Scientist: The target is lipoate--protein ligase from Thermoprotei: MLRKFVFKAKKGLIRVKVDANGTIHEIQITGDFFIYPEEALPLLEKKLIGTPYEKEEVKRAISSFVRENNVQMPFVTEEDFVRAIMGES

The starting nanobody, numbered sequentially along its chain, is: QWQLVESGGGLVQAGGSLRLSCTASGFTLSIRPSGWYRQTAGNEREWVAFINTAGDLDYADSVKGRFTISRDNAKNTVYLQMNSLKPEDTAVYYCAAKRLEYESGRGHYYYWGQGTPVTVSS

Predicted starting complex, target first:
Amino acid sequence: MLRKFVFKAKKGLIRVKVDANGTIHEIQITGDFFIYPEEALPLLEKKLIGTPYEKEEVKRAISSFVRENNVQMPFVTEEDFVRAIMGES
Amino acid sequence: QWQLVESGGGLVQAGGSLRLSCTASGFTLSIRPSGWYRQTAGNEREWVAFINTAGDLDYADSVKGRFTISRDNAKNTVYLQMNSLKPEDTAVYYCAAKRLEYESGRGHYYYWGQGTPVTVSS
Repeated sequence: MLRKFVFKAKKGLIRVKVDANGTIHEIQITGDFFIYPEEALPLLEKKLIGTPYEKEEVKRAISSFVRENNVQMPFVTEEDFVRAIMGES
Repeated sequence: QWQLVESGGGLVQAGGSLRLSCTASGFTLSIRPSGWYRQTAGNEREWVAFINTAGDLDYADSVKGRFTISRDNAKNTVYLQMNSLKPEDTAVYYCAAKRLEYESGRGHYYYWGQGTPVTVSS
């Protein structure tokens, strides 16, 4: 099922298109933020494919990715991404 | 065709000041996050300062209180005012702006300038 979300972070905006049915099949993350290295965002999207579409599973995948890849994210936090992907206001 | 052109780099004594400029042509800076990275020899690029579309600012801890980012929308230009410069600020400074998804087919890549060298002598 395709879902589209817009999440307003404190200093940014995260847009998500996610297609999931039990697990994530496709995901695209865009918005008013930086992430570095710039390859990190497509790699995060790839890591999320196959992840169960549940808050704790998404949170775990993002946290391990950011830690393992030493990601720089001006404006937004890991929790901002989790909330944006799960469609929380 | 698009361009990001940096200027304002050079040689300066420790404690001095420089103002970097980055002018975009072929796209509008005010509708996307933009800012500055720097790179020293043998190291990865590190972010320095950014401004988002709403005008919010963010700075790396190493430059807070010394550097100020600003944007002049009429001139399609972003600036980095660098005060109280230290030898460790010596680097090539790169301007970056986020590509929008309709410009690249993916919204993850950046426009980059060619860099402007800054040397701070002790």

All structures and binding outcomes here are predicted rather than measured.

Binder Y109 rests against target E38. Say we engineer in Y109K. Gain, loss, or no real change in binding?

Colleague: No real change is predicted, so the starting design remains the incumbent. The lysine only grazes target E38, forming no salt bridge despite their opposite charges.

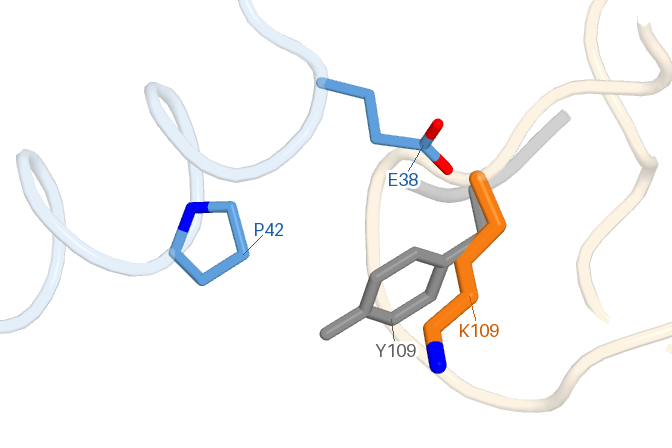
Y109K beside target E38 and P42, with the old side chain gray, the new one orange and target residues blue. Throughout, dashed lines are the polar contacts of just the one model drawn; some don't hold up in repeat predictions, and the text doesn't count them.

Scientist: Binder T53 touches target D32 and hydrogen-bonds to it through both backbone and side chain. Would T53I make binding worse or better?

Colleague: Neither, in the model, so T53 stays. Isoleucine keeps the packing and backbone bond, while binder N52 and A54 gain bonds to target D32, perhaps compensating for the missing hydroxyl.

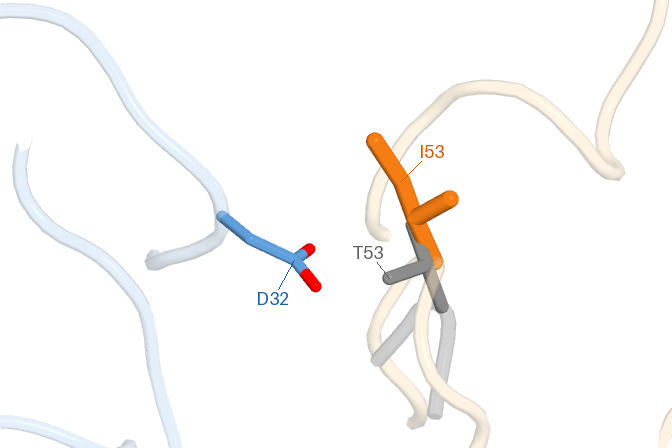
T53I beside target D32.

Scientist: Binder D56 touches target K11, and binder D58 lies against target F75, bonding to its backbone. Does D56L with D58Y weaken the interaction?

Colleague: Yes, it is predicted to. L56 has no stable contact, and Y58 touches target F75 without the bond. Binder backbone bonds to target Q72 and K11 also disappear. This patch may need polar partners, though the two effects can't be separated.

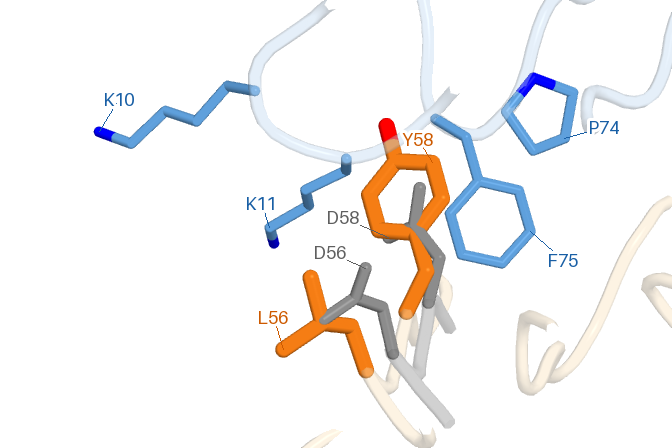
D56L and D58Y near target K10, K11, P74 and F75.

Scientist: Back to binder Y109, against target E38. Should the Y109H mutant bind worse than the incumbent?

Colleague: No, it should bind about the same, and it isn't kept. Histidine hardly reaches target E38, suggesting again that the tyrosine's contact contributes little.

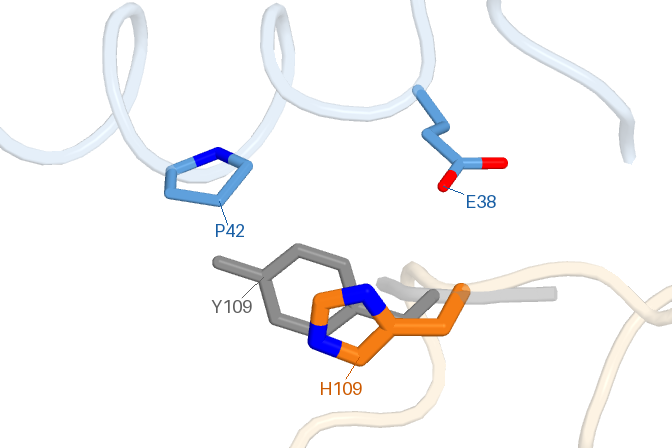
Y109H near target E38 and P42.

Scientist: Binder P33 in CDR1 nestles against target D32, F33 and F34, while binder H108 meets target L41. Can I order P33R with H108L without losing binding?

Colleague: No, predicted binding drops sharply. The binder can't be placed reliably, so there are no contacts to read. A long, charged arginine may not fit the proline's space, but either mutation could be responsible.

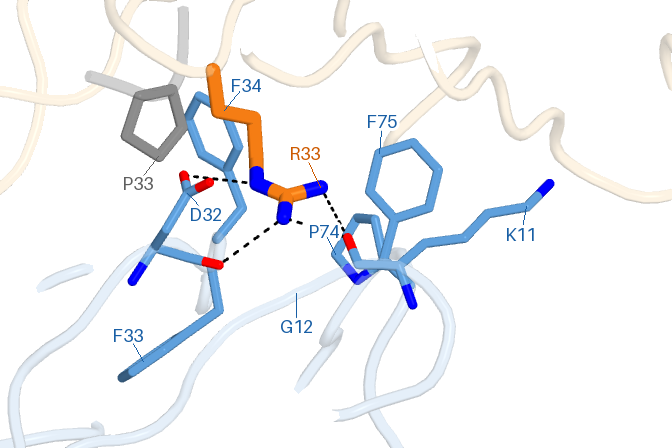
P33R with target residues including D32, F33 and F34.

Scientist: Binder Y110 in CDR3 contacts target F34 and E38, bonds to the target's I35 backbone, and uses its own backbone to bond E38. Say we introduce Y110R. Gain, loss, or no real change?

Colleague: A large predicted loss, with no trustworthy binding arrangement. A charge beside the target's F34 ring is plausibly costly, even with E38 nearby.

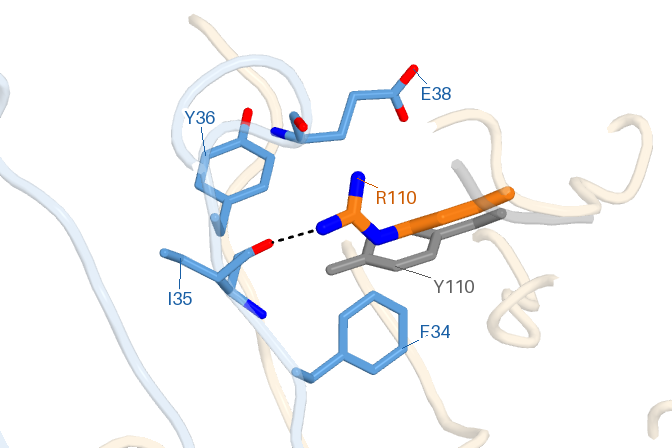
Y110R near target F34, I35, Y36 and E38.

Scientist: Binder S104, also in CDR3, has no lasting target contact. Hypothetically, is S104G worse or better?

Colleague: Neither, by prediction, and the incumbent stands. Glycine makes no stable contact either, so this position probably matters little to the interface.

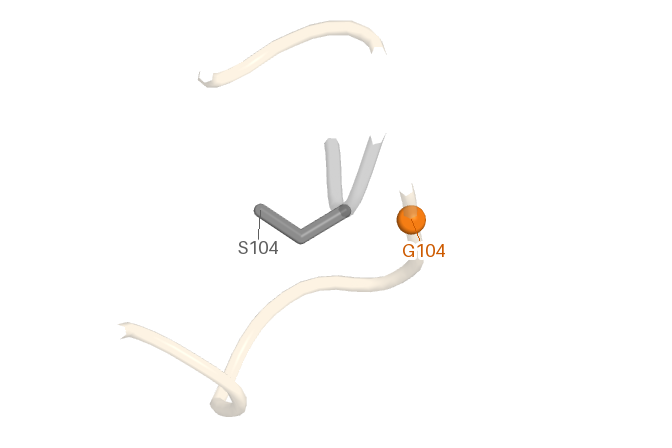
S104G, with no target residue close enough to show.

Scientist: Binder D58 touches target F75 and bonds to its backbone. Does D58K weaken the interaction?

Colleague: Yes, the modelled interaction weakens. Lysine lies along target P74 and F75 but loses the bond, and binder W47 loses its backbone bond to target Q72. The extra packing apparently can't replace them.

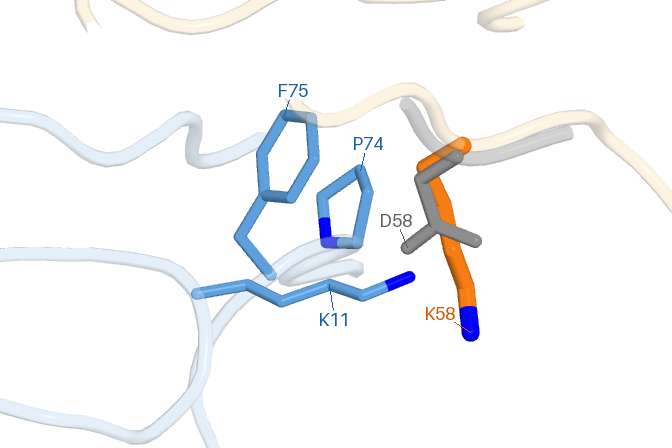
D58K near target K11, P74 and F75.

Scientist: Should D58F, replacing that same partner of target F75, bind worse than the incumbent?

Colleague: Yes, it is expected to. The ring touches target K11 and F75 but cannot hydrogen-bond, and binder N52 loses its bond to the K11 backbone. Since a neutral replacement also suffers, losing the aspartate seems the shared problem.

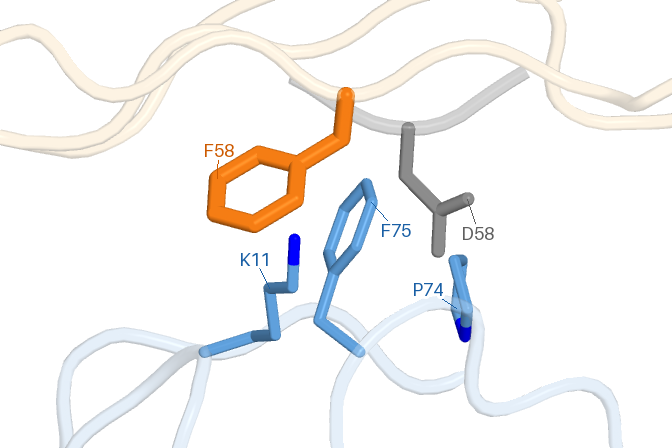
D58F near target K11, P74 and F75.

Scientist: Binder I51 just brushes target F75, as binder A97 does target F34. Can I safely order I51M with A97L?

Colleague: No, binding is predicted to drop. Neither new residue holds a target contact, and binder N52 and T53 lose contacts with target D32. The changes may act indirectly by displacing the loops.

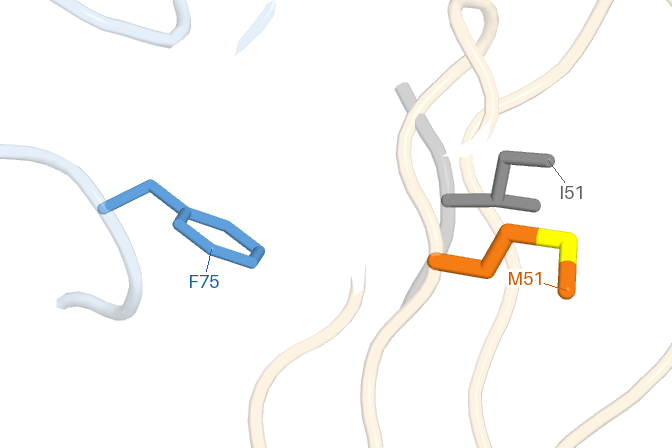
I51M near target F75.

Scientist: Binder N52 bonds to the target's K11 backbone and touches its D32 and F75; binder H108 meets target L41. Say we combine N52W and H108S. Gain, loss, or no real change?

Colleague: A predicted loss. W52 contacts target K11, F34 and F75 without the bond, S108 merely skims target E38, and the binder shifts. Tryptophan's bulk may force that movement, though its effect isn't isolated.

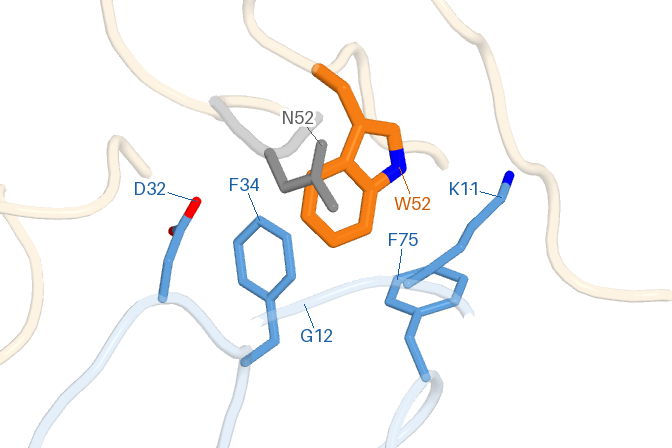
N52W among target K11, G12, D32, F34 and F75.

Scientist: Binder K98 lies against target F34 and bonds to the backbone of target G31 and F33. Would K98W make binding worse or better?

Colleague: Worse, in the model. Tryptophan touches target T30, G31, F33 and F34 but makes neither bond. Lysine's amine probably suits those backbone carbonyls better than a large ring does.

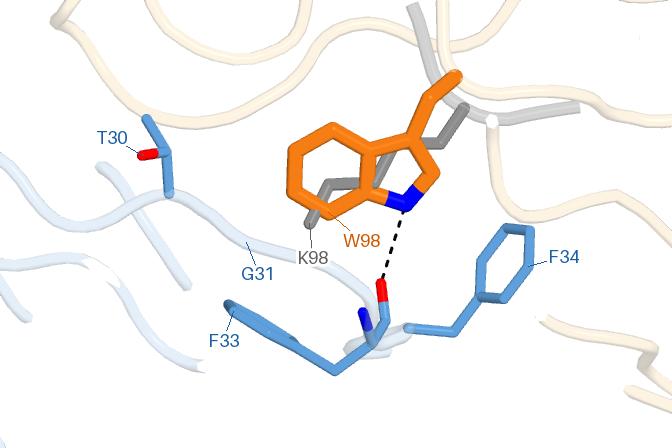
K98W near target T30, G31, F33 and F34.

Scientist: Returning to binder D58 and its bond to target F75, does D58R weaken the interaction?

Colleague: Yes, by prediction. Arginine bonds to the target's P74 backbone instead and brings a positive charge close to target K11. Repulsion probably adds to the cost of losing the original bond.

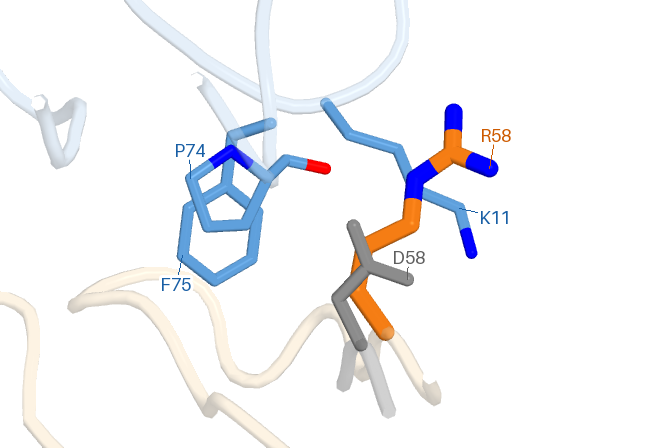
D58R near target K11, P74 and F75.

Scientist: Binder Y110 touches target F34 and E38, with hydrogen bonds to I35 and E38. Should Y110I bind worse than the incumbent?

Colleague: No, it is predicted to bind better and becomes the incumbent. Isoleucine still fits against target F34 and E38, although both bonds go. A compact hydrophobic residue may sit more comfortably here, but the contacts alone don't explain the gain.

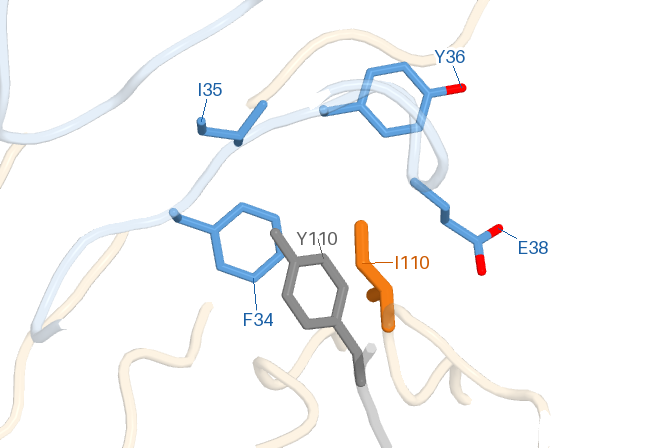
Y110I near target F34, I35, Y36 and E38.

Scientist: With I110 in place, binder K98 still bonds to target G31 and F33. Can I now order K98W without worrying?

Colleague: No, predicted binding drops again. The ring now meets target F33, F34, I35 and L41. Both backgrounds lose the same two bonds, which supports their importance.

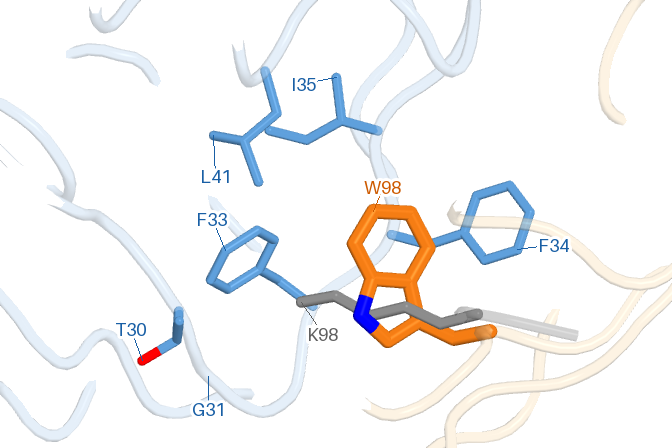
K98W near target T30, G31, F33, F34, I35 and L41.

Scientist: In CDR2, binder F50 sits against target F34, P74 and F75, and binder D56 touches target K11. Say we add F50L and D56N. Gain, loss, or no real change?

Colleague: A predicted gain, and both join the incumbent. L50 keeps all three hydrophobic contacts. N56 adds a bond to the target's K11 backbone and reaches F75, while binder N52 and A54 gain bonds to target D32. Asparagine can donate a hydrogen bond where aspartate cannot, which may help, but the credit belongs to the pair.

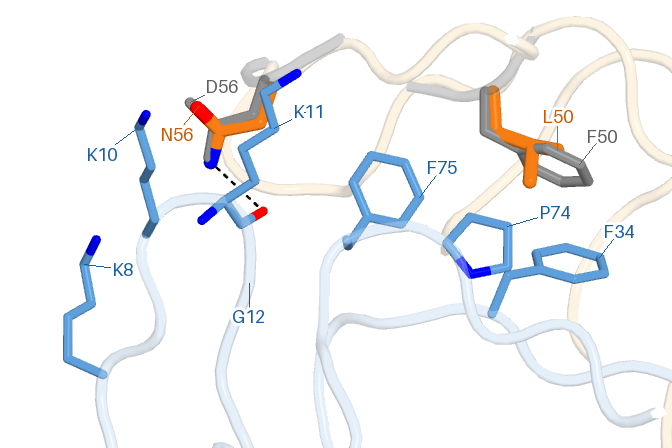
F50L and D56N with target residues including K11, F34, P74 and F75.

Scientist: Binder P33 contacts target D32, F33 and F34, and binder N56 engages target K11 and F75. Would P33I with N56D be worse or better?

Colleague: Far worse, in the prediction. I33 adds contact with target F75, but D56 loses it along with the K11 bond, and binder N52 lets go of target D32. Either mutation could be disrupting this polar network.

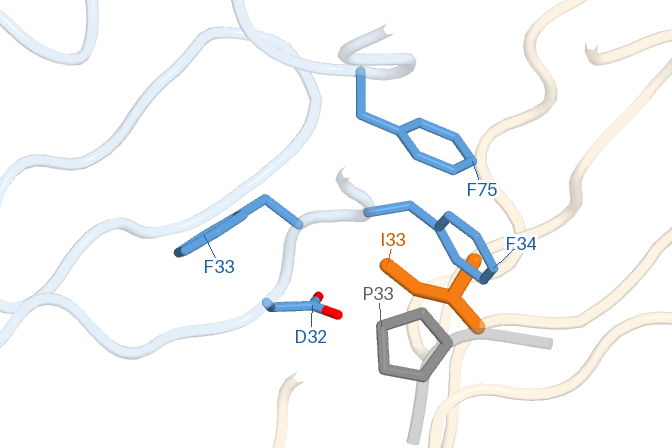
P33I near target D32, F33, F34 and F75.

Scientist: Binder I110 rests on target F34 and E38. Does I110Q weaken the interaction?

Colleague: Yes, it weakens the modelled interaction. Q110 still touches target F34 and regains a backbone bond to E38, so nonpolar character seems to matter more here than that bond.

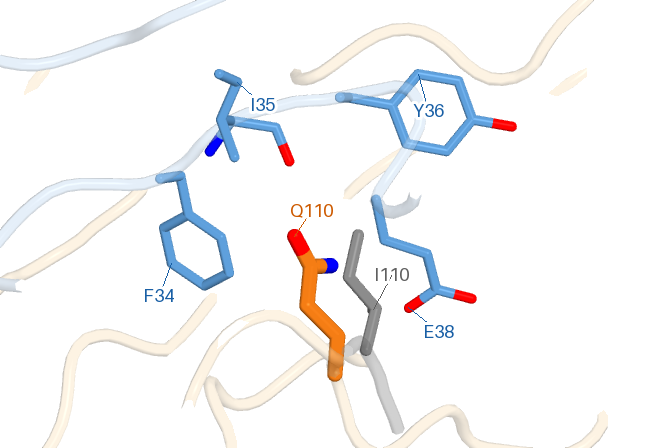
I110Q near target F34, I35, Y36 and E38.

Scientist: Which design comes out best overall?

Colleague: The one carrying F50L, D56N and Y110I. It has a confidently modelled interface and is predicted to bind far better than the start: QWQLVESGGGLVQAGGSLRLSCTASGFTLSIRPSGWYRQTAGNEREWVALINTAGNLDYADSVKGRFTISRDNAKNTVYLQMNSLKPEDTAVYYCAAKRLEYESGRGHYIYWGQGTPVTVSS

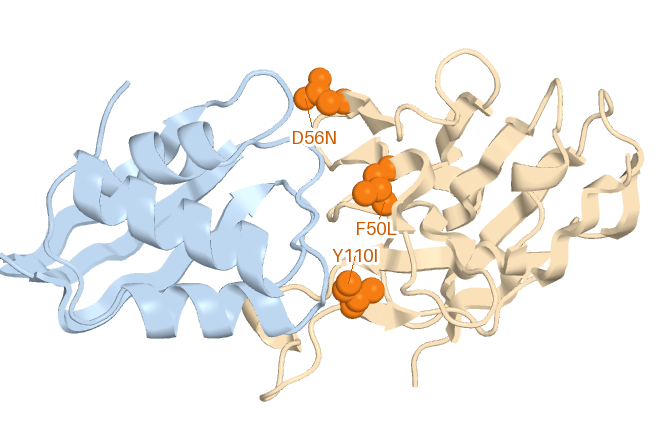
The final complex, with the target pale blue, the binder pale orange and the changed side chains as orange spheres.

Scientist: So what does this target want from a binder?

Colleague: The predictions favor hydrophobic cover for target F34, P74 and F75, supplied by binder P33, W47, L50 and I110. Binder framework residues Y37, R45 and W112 cover target Y36, though no mutant tests them.

Around that patch, they favor polar side chains that reach the target's backbone: lysine at binder 98 for G31 and F33, and aspartate at binder 58 for F75, which also forms a salt bridge with target K11 in the final model. Asparagines at binder 52 and 56 bond to the K11 backbone, but their support, like that for P33 and L50, comes from paired mutations.

Binder positions 53, 104 and 109 tolerate the replacements tried. The predictions argue against arginine or glutamine at binder 110, and against trading the backbone-binding side chains for bulky ones, even when those touch more of the target.